User: The target is the KTSC domain-containing protein from Nakamurella panacisegetis.

Target sequence: MLPAMQRHRVVSTTVASVGYDDRTAVLQIEFVQGQVYEYFMVPASVFHGLMKAASPGRFFGEFIRDKFRFRAL

Starting antibody Fv, numbered sequentially along each chain: VH: EVQLQQSGPGLVKPSQTLSLTCAISGDSISADLTTWNWIRQSPSRGLEWLGRTFYLGVWFNDYAVSVKSRITINPDTSKNQFSLQLNSVTPEDTAVYYCARIHFQTTGPNPWKVTMVWGQGTMVTVSS VL: QAVVTQPASVSGSPGQSITISCTGTSSDIGDYDYISWYQQHPGKAPKLIIYEVSERPSGISYRFSGSKSGNTASLTISGLQAEDEANYYCSSKGKERSFGGGTKVTVL

This is the structural model for those sequences.
């Protein structure tokens, strides 16, 4: 049984925390409003870009939003 | 200094494929946090974003819904250029076509910045 | 499909301030700050003058400012000059990037 994905808090007015599982290529994003979305087939380079971004919210809107299949958790 | 030079025919017959190329100097098509876009402008529909290609560990494409079934944007890393192919054109595809570089500078202490460079534009007329 | 709406034209006298509105939905404007403004003179490519609601690219005059309230973004041009006569487009990135229909600014 795989453990639940760990999310790490980030400094952003839009994004509260981010988690990524290299084995499944699944990216989890918790937004400050409380919603958590799970994005599928996300390359690790996208996750690393999000974590390096000076503005995670702007990175999300430009490179992630509506680009990957996702579900609400 | 980044410059974009467009090339391609200005006249295309209905039902054929519109093909344009944008050559990049002063930057790499694989540059981080940089997107390579096609935008067109016509009197009847104004400015329309058509799509983009970019490299973020792998190559990505984003296409506007209105043209998604007909459009292909391809990077060519060996020539440092990217292309637009729009299939099955009609007179409604008559427009000035621009390529554009959009760069998103991110640094830890610095604010997020956006810069943009446009190609010179190519008037494409779709007519018999 | 989400569409942002601009007035067709706005006019002002030299030295005055004018404001151009750009109205959309919460998914286009209200919930996100991916609003840009472009200036286009005849025969030229558009030029980015405001991004992310209110940020100016390097080299853009401080006479151009942007703001947002609810589902309406605004571009303000203060100290209107003859060279400001042009078409102005707002752009938003909802599911995809879209442009308003443009506003012709006339300097009287």
């Amino acid at each position: 049984m795989l453990p639940a994905m760990q999310r790490h808090r980030v400094v952003s007015t839009t994004v509260a925390s981010v988690g990524y599982d290299d084995r499944t290529a699944v990216l989890q994003i918790e937004f400050v409003q409380g919603q958590v979305y799970e994005y599928f087939m996300v390359p690790a380079s996208v996750f690393h870009g999000l974590m390096k971004a000076a503005s995670p919210g702007r990175f999300f809107g430009e490179f992630i939003r509506d680009k990957f299949r996702f579900r609400a958790l | 200094e980044v410059q974009l030079q467009q090339s391609g025919p200005g006249l295309v017959k209905p039902s054929q494929t519109l093909s344009l190329t944008c050559a990049i100097s002063g930057d790499s098509i694989s540059a981080d946090l940089t997107t390579w876009n096609w935008i067109r402008q016509s009197p009847s529909r104004g400015l329309e974003w058509l799509g983009r290609t970019f490299y973020l560990g792998v190559w990505f494409n984003d296409y506007a819904v209105s043209v998604k079934s007909r459009i292909t944007i391809n990077p060519d890393t060996s020539k440092n250029q990217f292309s637009l192919q729009l299939n099955s054109v009609t007179p409604e595809d008559t427009a000035v076509y621009y390529c554009a570089r959009i760069h998103f500078q991110t640094t830890g202490p610095n604010p997020w910045k956006v810069t943009m460079v446009w190609g010179q534009g190519t008037m494409v007329t779709v007519s018999s | 499909q989400a569409v942002v709406t601009q007035p067709a034209s706005v006019s002002g006298s030299p030295g005055q301030s004018i404001t151009i509105s750009c109205t959309g939905t919460s998914s286009d404007i209200g919930d996100y700050d991916y609003i840009s403004w472009y200036q286009q003179h005849p025969g030229k490519a558009p030029k980015l003058i405001i991004y992310e609601v209110s940020e100016r690219p390097s080299g853009i005059s401080y006479r151009f400012s942007g703001s947002k309230s609810g589902n309406t973004a605004s571009l303000t041009i203060s100290g209107l000059q003859a060279e400001d006569e042009a078409n102005y487009y707002c752009s938003s990135k909802g599911k995809e990037r879209s442009f308003g229909g443009g506003t012709k600014v006339t300097v009287l």

Reply: All structures and outcomes here are computed, not measured: each effect comes from comparing predicted interfaces.

User: How does changing heavy Gly57 to Thr fare against the starting design?

Reply: It is predicted to fare worse, so the starting design remains the parent. Gly57, in CDR-H2, only grazes target Ser45, and with Thr the complex cannot be modelled reliably. That faint contact explains little; the loop may need glycine's small size or backbone freedom.

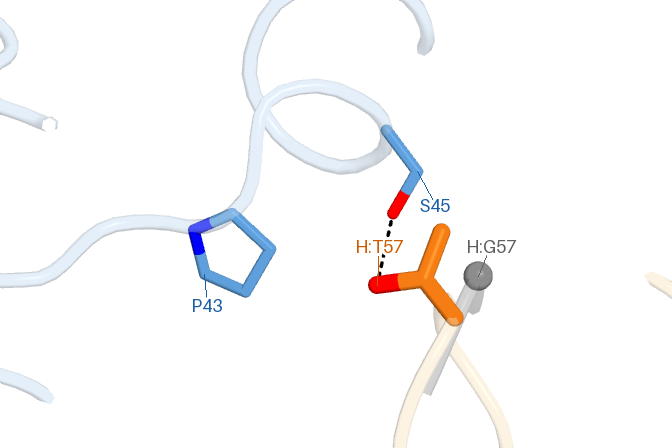
Heavy Gly57 to Thr near target Pro43 and Ser45, with the old side chain gray, the new one orange and target residues blue. Only one of the repeated predictions is pictured each time, with dashes for its possible hydrogen bonds; the text goes by what most predictions agree on, which may be fewer bonds.

User: Would light Glu52 to Gln make a stronger or a weaker candidate?

Reply: Weaker, the prediction suggests. Glu52, in CDR-L2, lies against target Arg58 and forms a salt bridge with it. The variant has no dependable placement. Gln keeps the shape but drops the charge, so the charge probably matters.

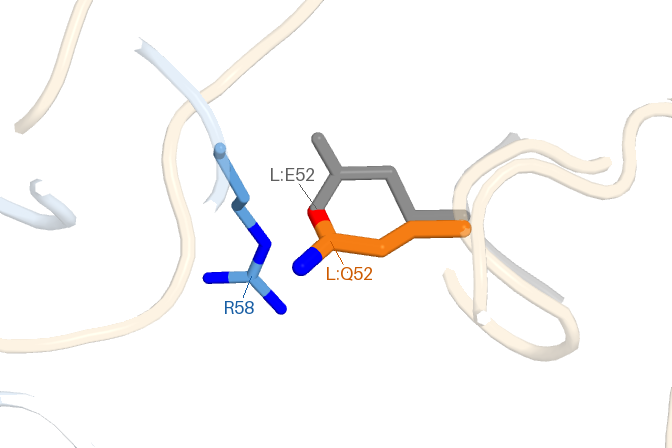
Light Glu52 to Gln beside target Arg58, with the variant laid onto the parent's pose.

User: Does heavy Arg52 to Tyr hurt or help binding?

Reply: It is predicted to hurt. This CDR-H2 arginine makes a salt bridge with target Glu62 and a hydrogen bond to its backbone. With Tyr, the binding arrangement is uncertain, plausibly because a neutral ring cannot replace that charge pairing.

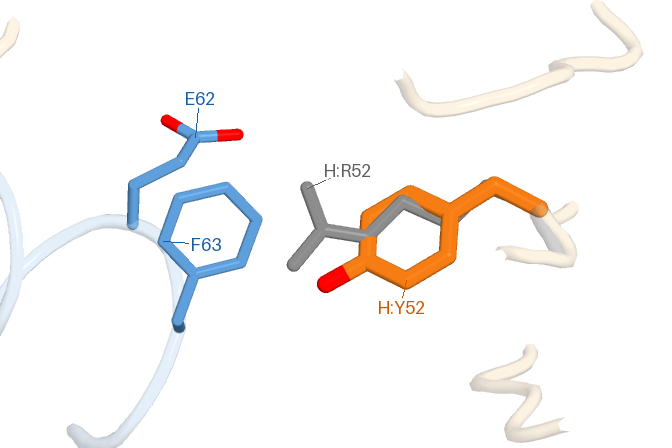
Heavy Arg52 to Tyr near target Glu62 and Phe63, with the variant laid onto the parent's pose.

User: How does light Lys93 to Tyr compare with the parent?

Reply: It fares worse in the prediction. Lys93, in CDR-L3, hydrogen-bonds to the backbone of target Gly61, touches Glu62, and bonds through its own backbone to Arg65. Tyr would remove the like-charge clash with Arg65, yet no clear pose emerges. A slender, flexible amine probably suits this spot better than a ring.

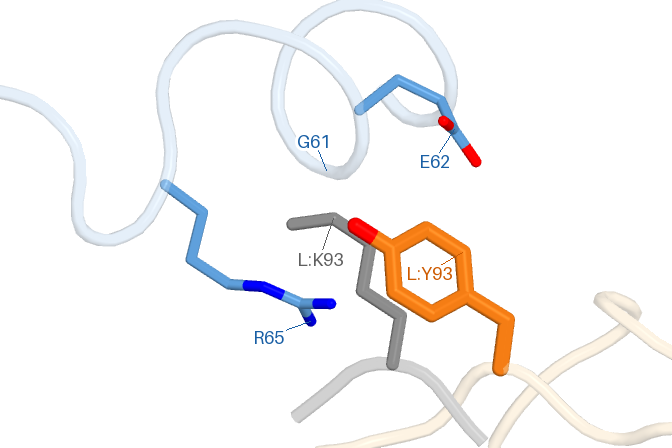
Light Lys93 to Tyr among target Gly61, Glu62 and Arg65.

User: Is heavy Phe54 to Tyr a stronger or a weaker candidate?

Reply: Much stronger, as computed, and it becomes the parent. In CDR-H2, Phe54 rests against target Phe63 and Lys67; Tyr keeps only the Phe63 contact. Elsewhere, light Lys93 gains a salt bridge with target Asp66. The added hydroxyl may shift how the antibody sits, but it shows no hydrogen bond to the target, and the contacts do not fully explain so large a gain.

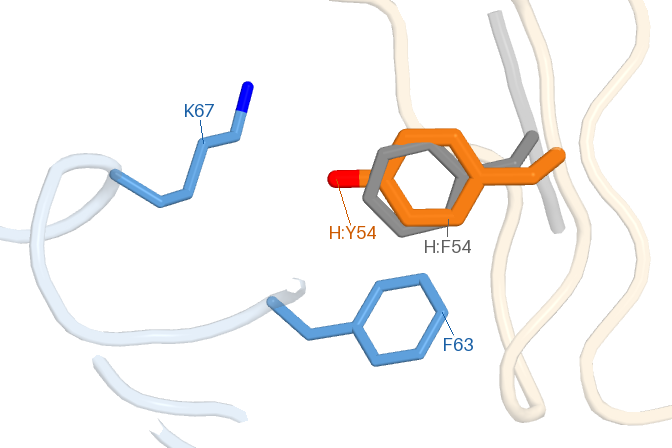
Heavy Phe54 to Tyr beside target Phe63 and Lys67.

User: Does heavy Trp112 to Arg help or hurt?

Reply: It hurts predicted binding badly. Trp112, in CDR-H3, spreads across target Ser55, Arg58 and Phe59, whereas the Arg variant cannot be placed with confidence. Losing the broad ring is the likely cost, and a positive charge beside Arg58 may add to it.

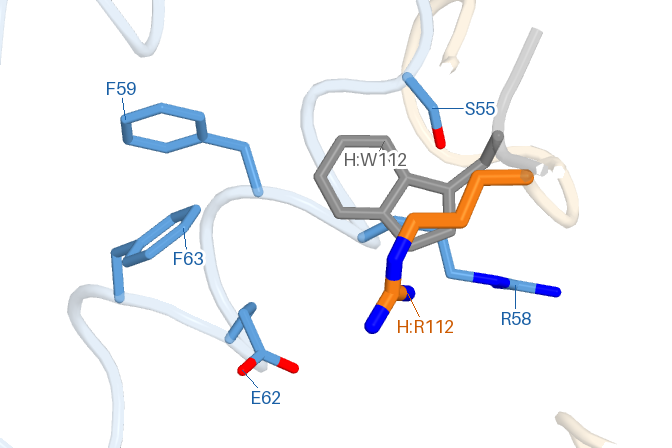
Heavy Trp112 to Arg near target Ser55, Arg58, Phe59, Glu62 and Phe63, with the variant laid onto the parent's pose.

User: How does heavy Leu56 to Tyr fare?

Reply: Far worse, by the prediction. In the parent, this CDR-H2 leucine bonds through its backbone to target Ser45 and nestles against Phe63, both in helices. Tyr leaves the pose unresolved. The site may need leucine's particular nonpolar shape, which a longer, flat ring does not reproduce.

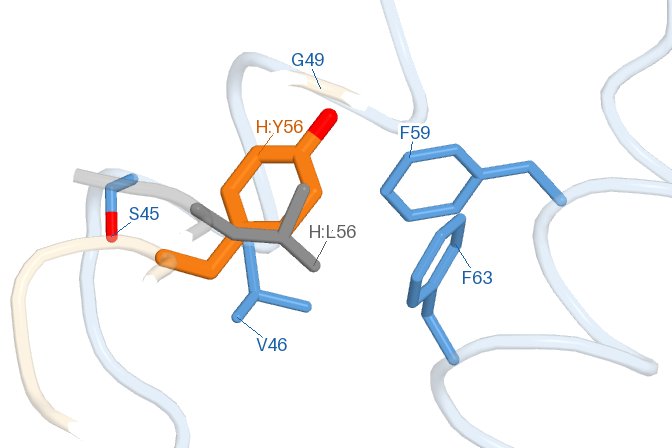
Heavy Leu56 to Tyr among target Ser45, Val46, Gly49, Phe59 and Phe63.

User: Would heavy Thr35 to Phe be stronger or weaker?

Reply: It is expected to be much weaker. Thr35, in CDR-H1, also contacts target Phe63, and with Phe no reliable complex appears. Pairing two aromatic rings can be favorable, but heavy Tyr54, Leu56 and Phe104 already surround Phe63, so there may be no room.

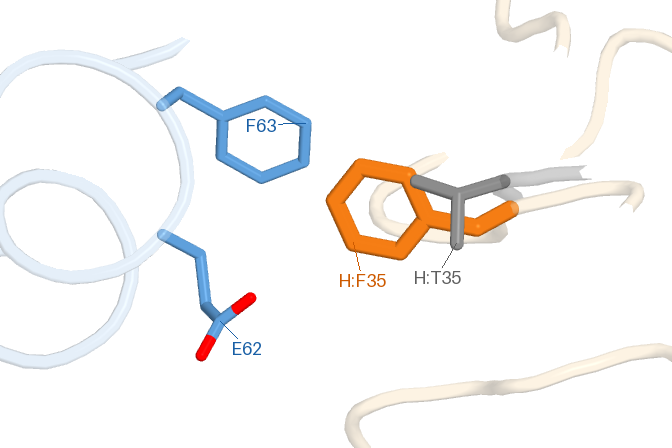
Heavy Thr35 to Phe beside target Glu62 and Phe63.

User: Does heavy Leu56 to Glu hurt or help?

Reply: It is predicted to hurt greatly. The parent's contacts with target Ser45 and Phe63 give way to an uncertain arrangement. Glu could in principle keep the backbone bond, but a carboxylate is probably a poor substitute for leucine against an aromatic ring.

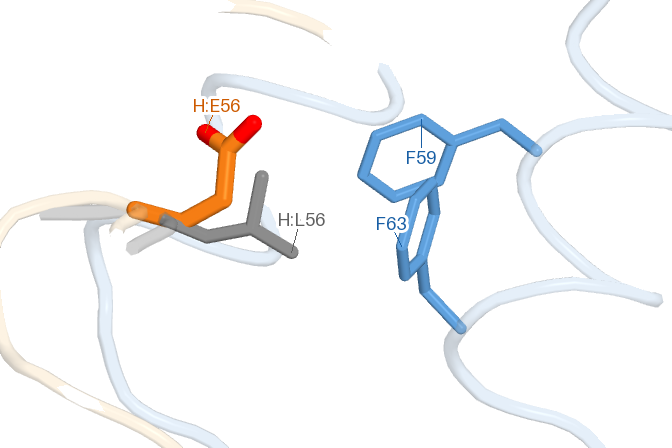
Heavy Leu56 to Glu near target Phe59 and Phe63, with the variant laid onto the parent's pose.

User: How does heavy Trp112 to Tyr compare?

Reply: It is modelled as far worse. Where Trp covers target Ser55, Arg58 and Phe59, Tyr only brushes Arg58, and heavy Val58 loses target Pro43. Light Tyr34 gains hydrogen bonds to the backbone of target Gly57 and Gly61, and light Lys93 gains contact with Glu62. These apparently cannot make up for the smaller ring.

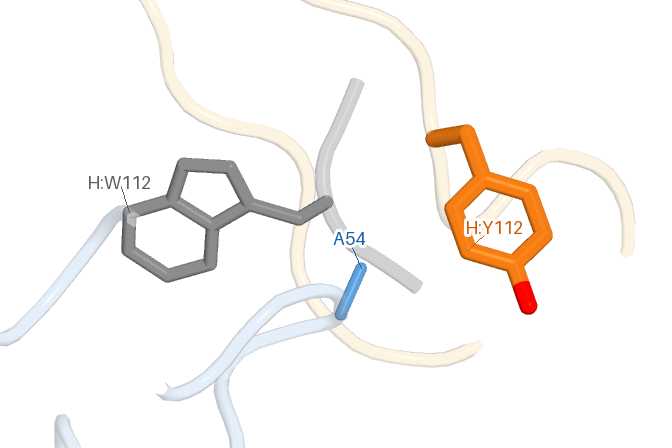
Heavy Trp112 to Tyr with target Ala54 drawn, and the parent laid onto the variant's pose.

User: Is heavy Leu56 to Pro a stronger or a weaker candidate?

Reply: Much weaker, the prediction indicates, with no trustworthy pose. Pro is nonpolar but has less of leucine's reach toward target Phe63. It also constrains the backbone, which may disturb the hydrogen bond to Ser45.

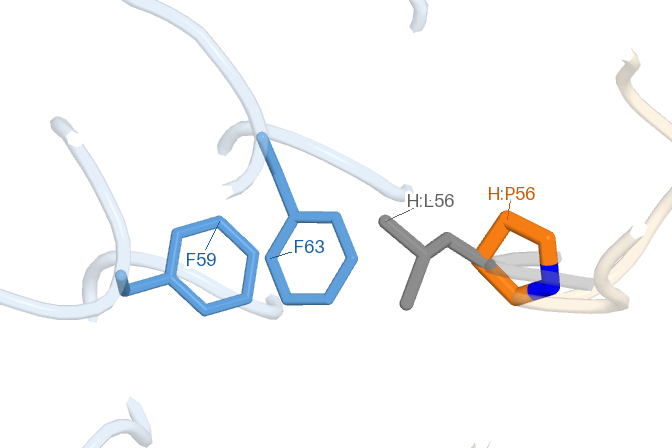
Heavy Leu56 to Pro near target Phe59 and Phe63, with the variant laid onto the parent's pose.

User: Does heavy Phe104 to Arg help or hurt?

Reply: It hurts computed binding severely. Phe104, in CDR-H3, lies against target Glu62 and Phe63. Arg might seem a partner for Glu62, but the variant finds no settled position. Heavy Arg52 already pairs with that acid, and the ring's nonpolar contact probably matters more here.

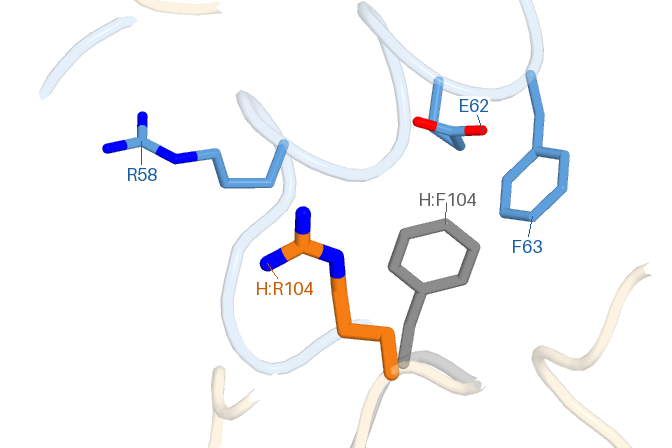
Heavy Phe104 to Arg near target Arg58, Glu62 and Phe63, with the variant laid onto the parent's pose.

User: How does heavy Thr106 to Asp fare?

Reply: It is predicted to fare better and is carried forward with heavy Tyr54. Thr106, in CDR-H3, hardly reaches target Ala54. Asp sits against Ala53 and Ala54 and hydrogen-bonds to the backbone of Ala54 and Ser55. A short carboxylate is a good acceptor for exposed backbone NH groups, which likely explains its fit to this target loop.

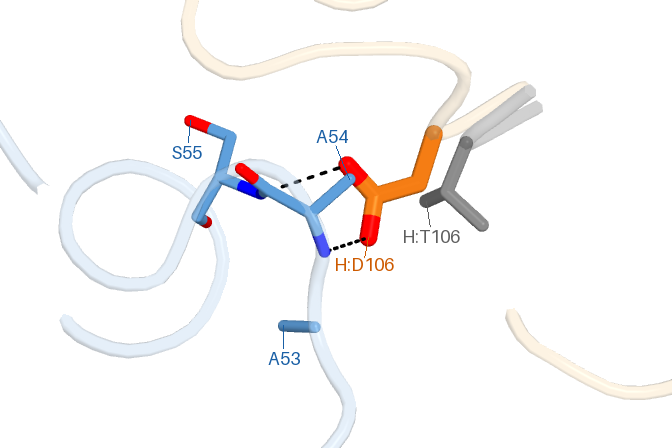
Heavy Thr106 to Asp beside target Ala53, Ala54 and Ser55.

User: Would heavy Phe104 to Thr be stronger or weaker?

Reply: Weaker, as modelled. Phe contacts target Glu62 and Phe63, while Thr makes no consistent contact with the target. It seems too short to fill the space. Together with the Arg variant, this suggests a need for a large nonpolar side chain.

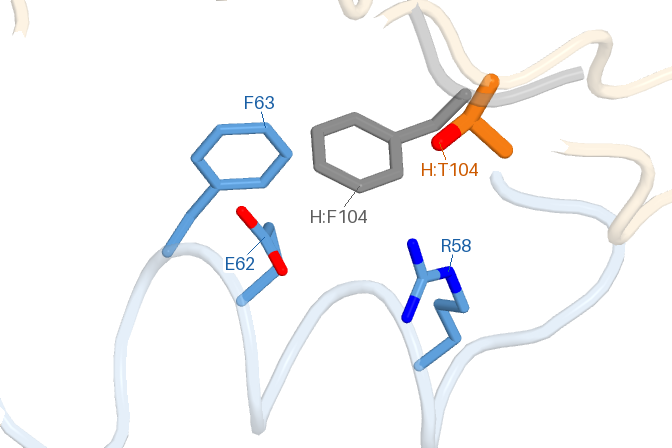
Heavy Phe104 to Thr near target Arg58, Glu62 and Phe63.

User: With heavy Asp106 now in the parent, does heavy Trp112 to Tyr hurt or help?

Reply: It still hurts in the prediction. Here Trp reaches target Arg58, Phe59, Glu62 and Phe63, but Tyr keeps only Arg58. Heavy Asp106 also loses its hydrogen bond to the Ser55 backbone. The larger ring may both cover the helix and keep CDR-H3 in position.

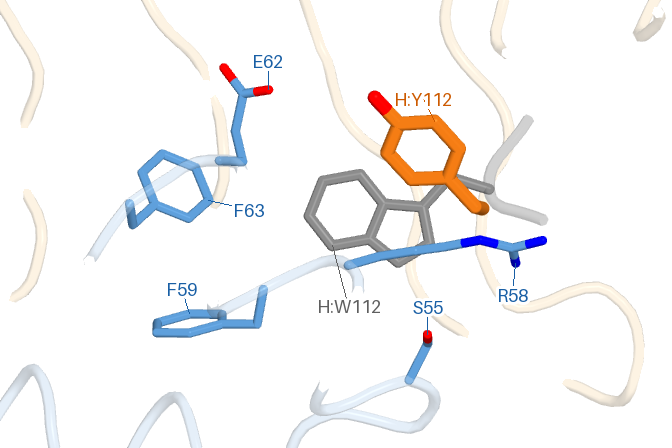
Heavy Trp112 to Tyr among target Ser55, Arg58, Phe59, Glu62 and Phe63.

User: How does heavy Gly108 to Pro compare with the parent?

Reply: It is predicted to fare better, and this variant becomes the parent. Gly108, in CDR-H3, only skims target Ala54 and Ser55. Pro makes firm contact with Ala54, and heavy Pro111 now meets both Ala54 and Ser55. Proline adds nonpolar surface and may stiffen the loop in a shape that fits.

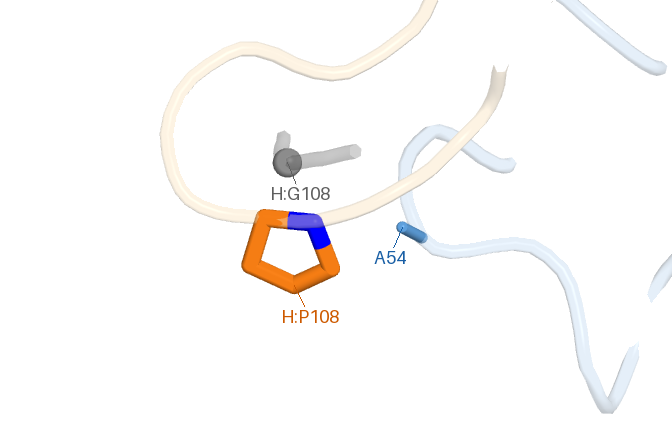
Heavy Gly108 to Pro beside target Ala54.

User: Is heavy Leu56 to Ser a stronger or a weaker candidate?

Reply: It is expected to be far weaker. Leucine's contacts with target Ser45 and Phe63 again give way to an unreliable pose. Ser is probably too small and polar to cover Phe63. Since Tyr, Glu and Pro also fare far worse, both size and nonpolar character appear to matter.

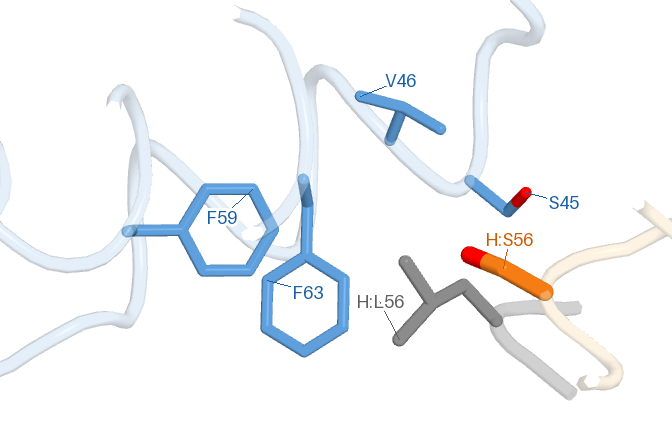
Heavy Leu56 to Ser among target Ser45, Val46, Phe59 and Phe63.

User: Which design is best overall?

Reply: The one carrying heavy Phe54 to Tyr, Thr106 to Asp and Gly108 to Pro, with the light chain unchanged. It is predicted to be far better than the start, and its interface is modelled with confidence.

Final sequence: VH: EVQLQQSGPGLVKPSQTLSLTCAISGDSISADLTTWNWIRQSPSRGLEWLGRTYYLGVWFNDYAVSVKSRITINPDTSKNQFSLQLNSVTPEDTAVYYCARIHFQDTPPNPWKVTMVWGQGTMVTVSS VL: QAVVTQPASVSGSPGQSITISCTGTSSDIGDYDYISWYQQHPGKAPKLIIYEVSERPSGISYRFSGSKSGNTASLTISGLQAEDEANYYCSSKGKERSFGGGTKVTVL

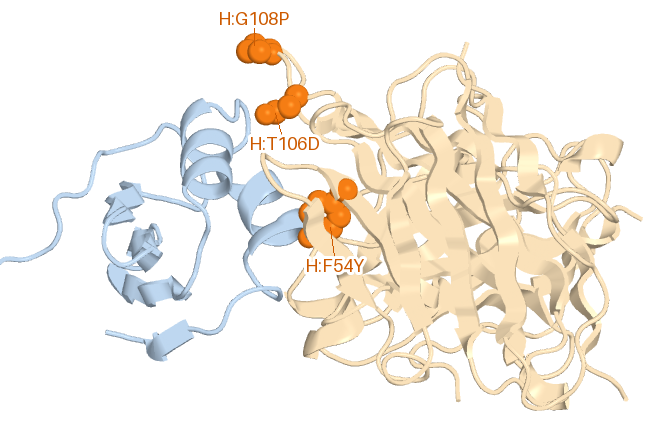
The whole final complex, with the target pale blue, the binder pale orange and the side chains that differ from the start as orange spheres.

User: What does this target want from a binder?

Reply: The predictions favor close, largely nonpolar cover for the helical patch around target Phe59 and Phe63. That means the broad ring of heavy Trp112, a ring at heavy Phe104, the branched side chain of heavy Leu56 and a small residue at heavy Thr35. At heavy position 54, Tyr is preferred to Phe.

Around that patch they favor matched charges: heavy Arg52 with target Glu62, light Glu52 with Arg58, and light Lys93 with Asp66. The target loop at Ala54 and Ser55 suits a short hydrogen-bond acceptor, heavy Asp106, and the compact ring of heavy Pro108. Heavy Phe60 against target Pro43, Val46 and Phe68, and the salt bridges from heavy Asp32 to Lys52 and heavy Asp62 to Lys67, also appear in the model, though no variant tests them.

The predictions argue against shrinking or charging the side chains at heavy 56, 104 and 112, adding bulky rings at heavy 35 or 56, neutralizing the tested charge pairs, and replacing heavy Gly57 with Thr.